User: The target is protein MIX23 from Bursaphelenchus: MSDVPPVDCLDLSDFQRVINKLRDLEDKVSLRLNCELPTYSFPKNAKEICERFQKELAEIRRQRLNVMYNCLRENQQFVNLRKDKEEGQPLLTTIMGNLRFIRNEETVDEIIRAQTDQTANERCKKAELNP

The starting nanobody, numbered sequentially like the target, is: QVQLQESGGGLVQAGDSLRLSCAASGRTFSDSYMGWFRQAPGKEREFVAASLTIPYYADSVKGRFTISRNNAKNTVYLQMNSLKPEDTAVYYCVAIVRVYDESEGESRYVMYWGQGTQVTVSS

Advisor: All binding outcomes here are computed from predicted structures, and nothing is measured.

User: Does combining T53Y, R108A and Y109E disrupt the binder's association with the target?

Advisor: Yes, predicted association is severely disrupted. In the starting template, T53 grazes target Q115, R108 rests against target N20, and Y109 touches target R23 and I112 while hydrogen-bonding to D27. The mutant cannot be placed reliably. A glutamate near target D27 may be repelled, but no single mutation can be blamed.

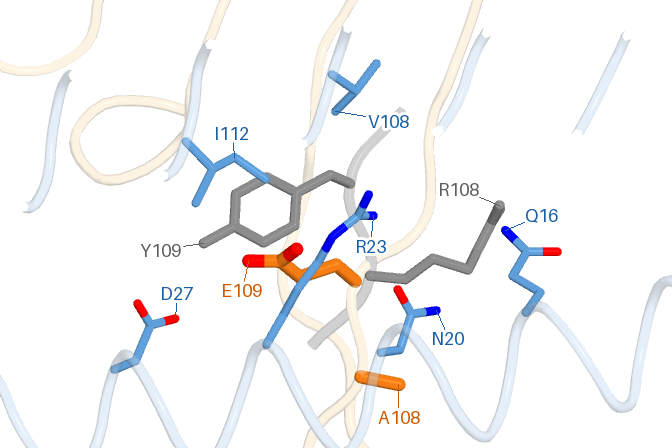
Binder mutations Y109E and R108A near target N20, R23, D27 and I112, with old side chains gray, new ones orange and target residues blue. The close-ups each come from a single predicted structure, whose polar contacts are dashed; the text goes by what most predictions agree on, which may be fewer bonds.

User: Does L52T improve the binder's affinity?

Advisor: Yes, predicted affinity improves, and this mutant becomes the template. Both leucine and threonine at this CDR2 position lie against target Q115. Nearby, binder T53 gains a backbone hydrogen bond to Q115, and binder I54 shifts its own from Q115 to target Q118. The smaller side chain may let the loop settle better along the helix.

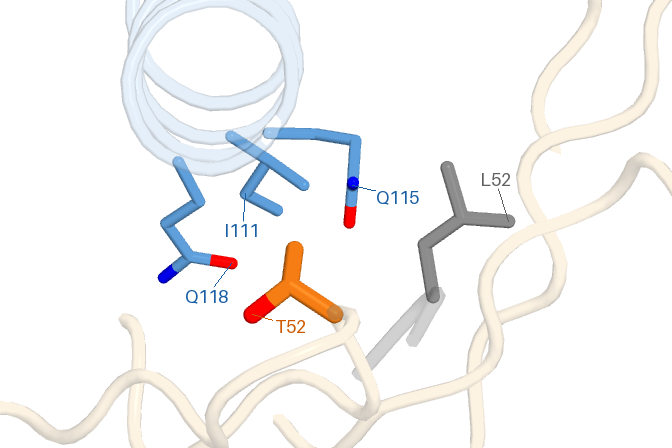
L52T near target I111, Q115 and Q118, with the old binder overlaid on the new pose.

User: Does Y109D do anything to binding at all?

Advisor: Yes, it greatly weakens predicted binding. The CDR3 tyrosine hydrogen-bonds to target D27 and touches I112, whereas the mutant has no dependable pose. Aspartate probably brings a like charge toward D27 while giving up the ring's nonpolar surface. The template keeps Y109.

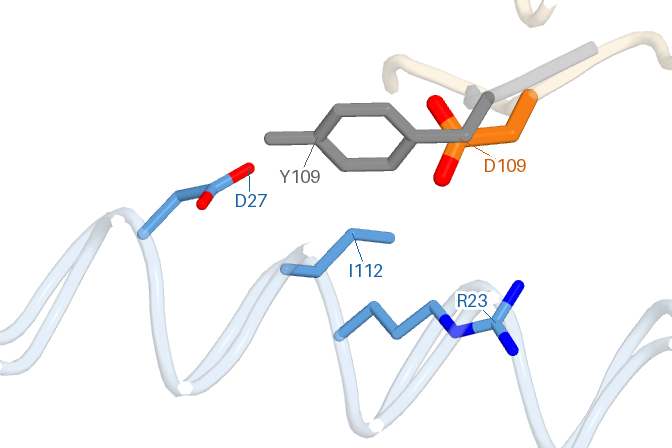
Y109D beside target R23, D27 and I112.

User: True or false: compared with the template, Y56R changes binding very little.

Advisor: False; modelled binding deteriorates sharply, so Y56 stays. This CDR2 tyrosine lies against target E110 and A114 and hydrogen-bonds to E110. Arginine might seem a natural partner for that glutamate, but the mutant has no trustworthy placement. The ring's fit may matter more than an opposite charge.

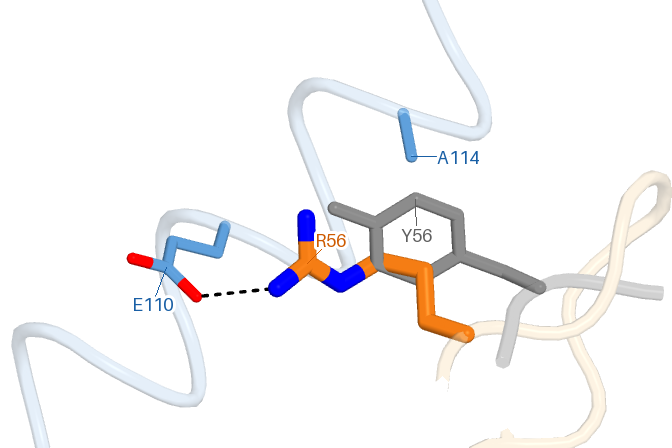
Y56R beside target E110 and A114.

User: Is the E106Y mutant predicted to be the better binder here?

Advisor: Yes, it is predicted better and becomes the template. E106 in CDR3 sits close to target D24, bringing two negative charges together. Tyrosine instead packs against target N20 and D24, so the gain plausibly comes from both relieved repulsion and added contact.

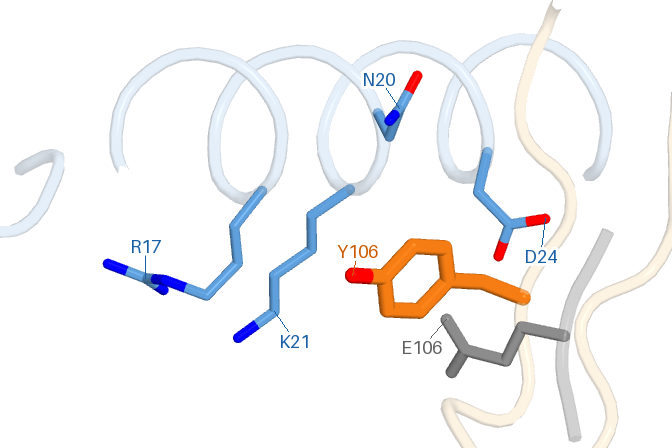
E106Y among target R17, N20, K21 and D24.

User: Do R98K, S107G and R108K together tend to improve or spoil binding?

Advisor: They tend to improve predicted binding, and all three CDR3 mutations join the template. Binder R98 forms a salt bridge with target D27, while K98 reaches both D24 and D27. Binder S107 only brushes target N20 and D24, while G107 makes a backbone hydrogen bond to D24. Binder K108 leans on N20 as the arginine does, and binder Y109 gains a backbone hydrogen bond to N20. Glycine's flexibility may help the loop fit, but the credit belongs to the set.

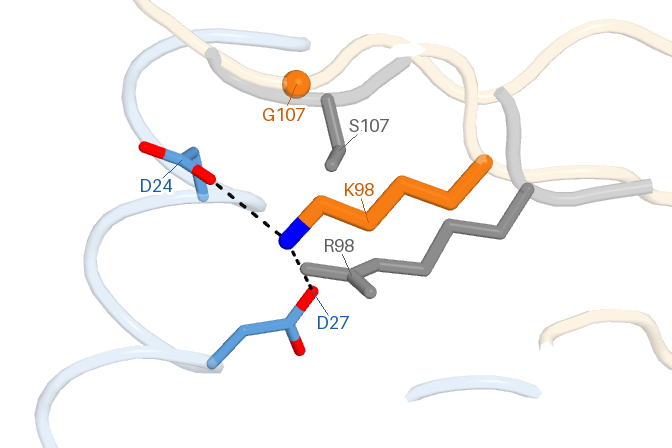
R98K and S107G beside target D24 and D27.

User: On this template, does Y56R disrupt association?

Advisor: Yes, predicted association is disrupted, and the template is unchanged. Arginine keeps the contact with target A114 but loses the tyrosine's packing and hydrogen bond with E110, forming no salt bridge in return. Binder Y109 also loses its backbone bond to target N20. Opposite charges need not pair just because they are neighbours.

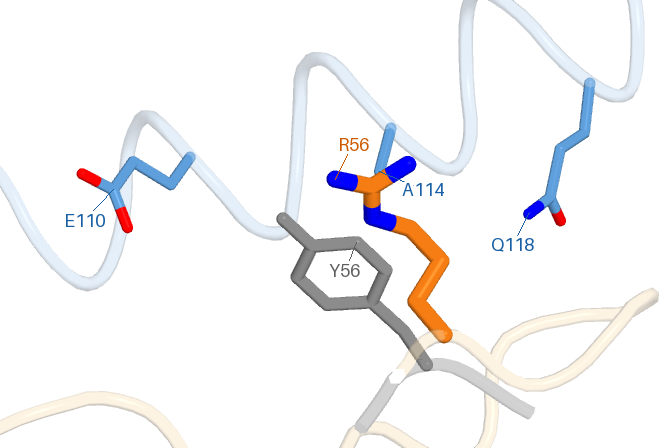
Y56R near target E110, A114 and Q118.

User: Does I96V improve affinity for the target?

Advisor: No, predicted affinity drops steeply, so I96 stays. Both side chains touch target V108 from CDR3, and binder Y109 even gains packing against target D27. The contacts do not explain so large a loss, although removing a methyl group could leave a gap in a hydrophobic patch.

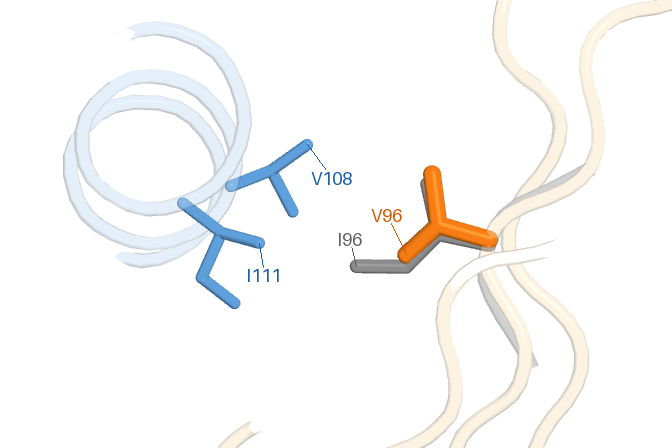
I96V beside target V108 and I111.

User: Does the combination of Y33L, Y56R and Y109F do anything to binding?

Advisor: Yes, it weakens predicted binding and is not kept. In CDR1, L33 retains the tyrosine's contacts with target I111 and Q115 and adds I112. Binder R56 touches target A114 but loses E110. Binder F109 still meets target R23 and I112, but lacks the hydroxyl that bonds to D27 and also loses the backbone bond to N20. Y56R is unfavorable alone, so the effects of the other two remain uncertain.

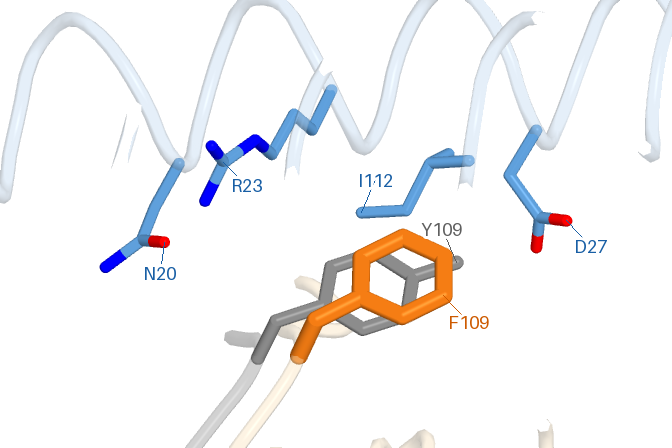
Y109F among target N20, R23, D27 and I112.

User: True or false: compared with the template, Y33I changes binding very little.

Advisor: False; computed binding improves, and I33 enters the template. Like tyrosine, it touches target I111 and Q115. The new contacts appear elsewhere: binder I96 now reaches target I111 and I112, and binder Y109 packs against target D27. A compact hydrophobic side chain may leave CDR3 room to sit closer.

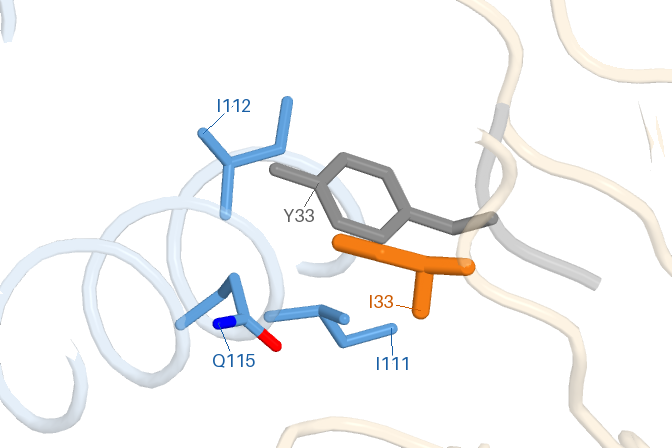
Y33I beside target I111, I112 and Q115.

User: Is the T53S mutant predicted to be the better binder?

Advisor: No, it is predicted comparable, and T53 stays. Both residues make backbone hydrogen bonds to target Q115 and Q118, plus a side-chain bond to Q115. Serine preserves the hydroxyl, and threonine's methyl group seems to add little.

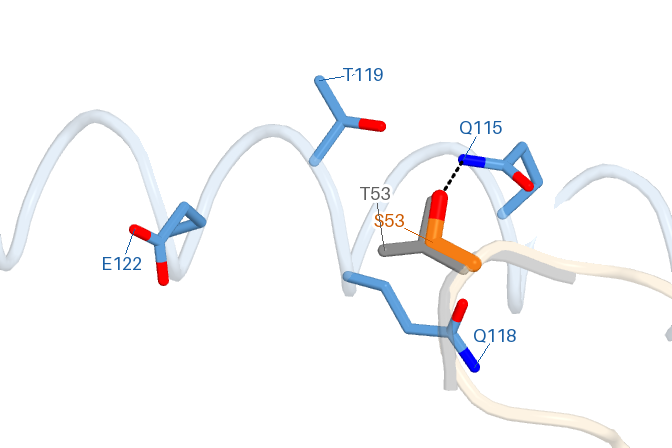
T53S near target Q115, Q118, T119 and E122.

User: Do I33R, I96L and K98N together tend to improve or spoil binding?

Advisor: They tend to spoil it badly in the prediction, and none is kept. In the template, I33 touches target I111 and Q115, I96 covers target V108, I111 and I112, and K98 pairs with target D24 and D27. The mutant has no reliable pose. Putting a charge by the hydrophobic patch, altering side-chain branching and removing salt bridges could each contribute.

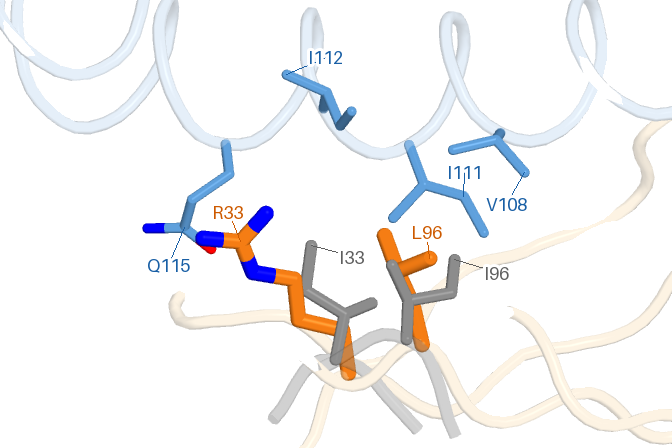
I96L and I33R near target V108, I111, I112 and Q115.

User: Does Y109M disrupt association with the target?

Advisor: Yes, modelled association is disrupted, so the tyrosine stays. Methionine keeps the contact with target I112 but gives up R23 and D27, including the hydrogen bond. Binder I96 also loses target V108 and I112, and binder K98 loses its bridge to target D24. Hydrophobicity alone appears insufficient here.

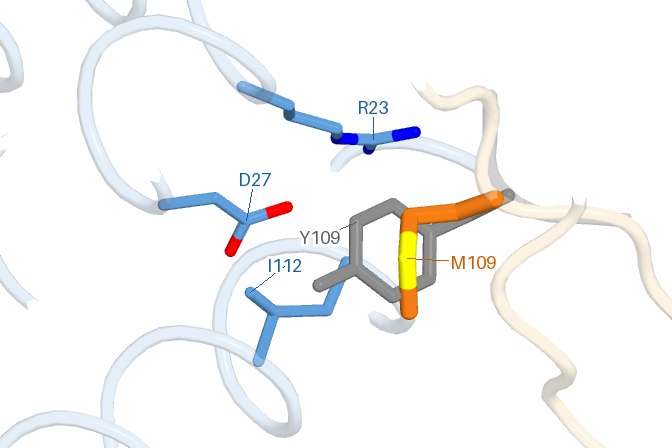
Y109M beside target R23, D27 and I112.

User: Does T53N improve the binder's affinity?

Advisor: No, predicted affinity is steady, and the template is unchanged. The backbone bonds to target Q115 and Q118 persist, while the side-chain hydrogen bond moves from Q115 to T119. As with serine, a small polar residue that preserves the backbone bonds seems to suffice.

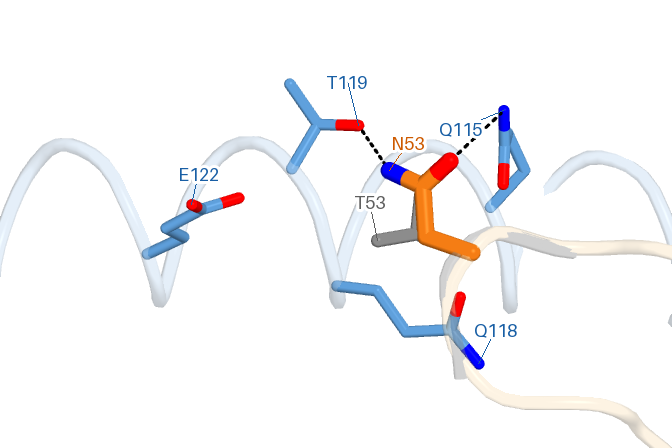
T53N near target Q115, Q118, T119 and E122.

User: Does K98R do anything to binding at all?

Advisor: Not really, it is predicted to be neutral, and K98 stays. Both residues form salt bridges with target D24 and D27, and arginine's extra packing against D27 brings no evident benefit. Positive charge seems to matter more than which residue supplies it.

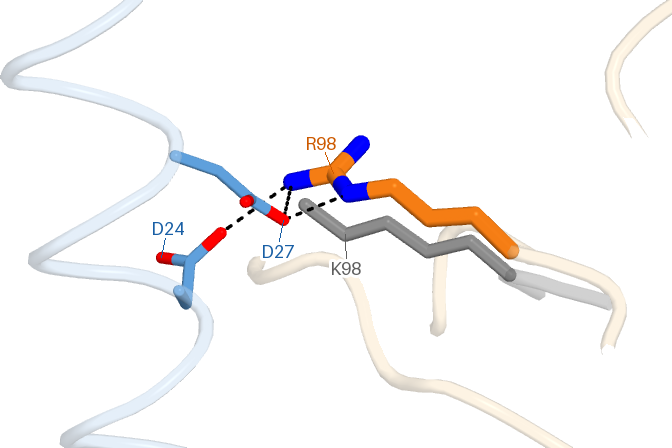
K98R beside target D24 and D27.

User: True or false: compared with the template, Y109Q changes binding very little.

Advisor: False; predicted binding deteriorates, and Y109 is retained. Glutamine touches target I112 but reproduces neither the ring's packing against R23 and D27 nor its hydrogen bond to D27. Binder I96 loses target I112, and binder K98 loses target D24. A flexible polar chain probably lacks tyrosine's reach and flat surface.

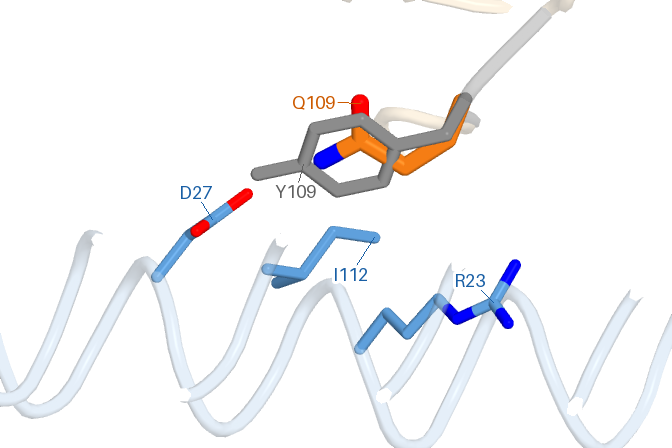
Y109Q beside target R23, D27 and I112.

User: Is the G107Y mutant predicted to be the better binder here?

Advisor: No, it is predicted comparable, so G107 stays. Glycine's backbone bond to target D24 disappears, and tyrosine only skims target N20 and D24. Binder I96 again loses target I112, and binder K98 its bridge to D24. These contacts appear dispensable, which suggests that Y109Q suffers mainly from losing the tyrosine's own interactions.

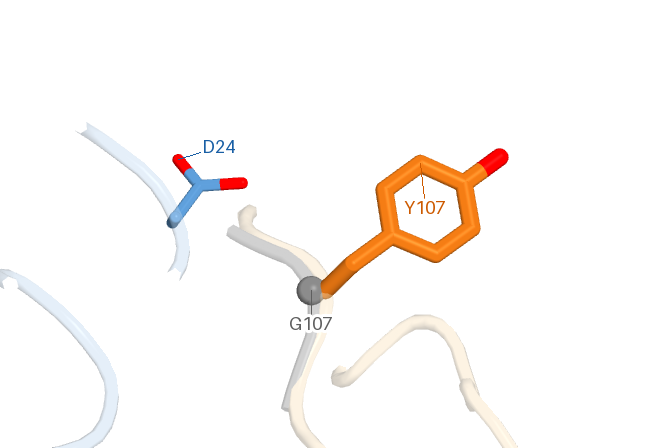
G107Y beside target D24.

User: Which design comes out best overall?

Advisor: The template carrying Y33I, L52T, R98K, E106Y, S107G and R108K. It is predicted to bind far better than the starting nanobody, with a confidently modelled interface.

Its sequence is: QVQLQESGGGLVQAGDSLRLSCAASGRTFSDSIMGWFRQAPGKEREFVAASTTIPYYADSVKGRFTISRNNAKNTVYLQMNSLKPEDTAVYYCVAIVKVYDESEGYGKYVMYWGQGTQVTVSS

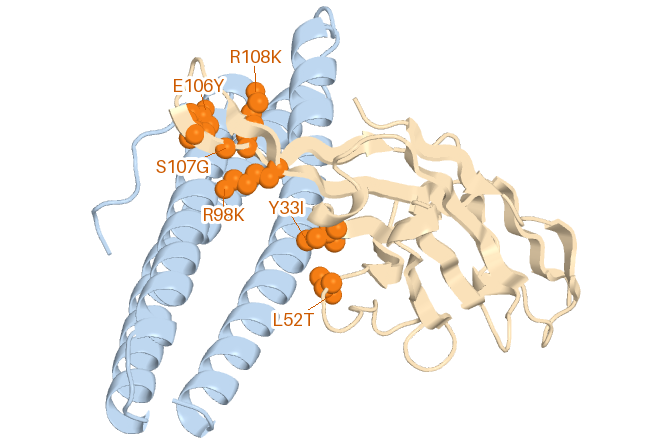
The final complex, with the target pale blue, the binder pale orange and side chains that differ from the start as orange spheres.

User: What does this target want from a binder?

Advisor: The predictions favor closely fitted hydrophobic side chains over the target's helical patch of T107, V108, I111 and I112. Binder I33 and I96 supply these, alongside F37, F47, A50 and M111, whose importance is untested. Along the same helix, the predictions favor threonine over leucine at binder position 52 and accept threonine, serine or asparagine at 53, where CDR2 makes backbone hydrogen bonds to target Q115 and Q118.

Two binder tyrosines each combine ring packing with a hydrogen bond to an acid: Y56 with target E110, and Y109 with target D27. Around target N20, D24 and D27, the predictions favor lysine or arginine at binder position 98 and tyrosine over glutamate at 106, while 107 tolerates either glycine or tyrosine.

They argue against acidic binder residues near target D24 and D27, shortening binder I96 to valine, trading binder Y56 for arginine, and replacing binder Y109 with a flexible chain, whether polar or hydrophobic.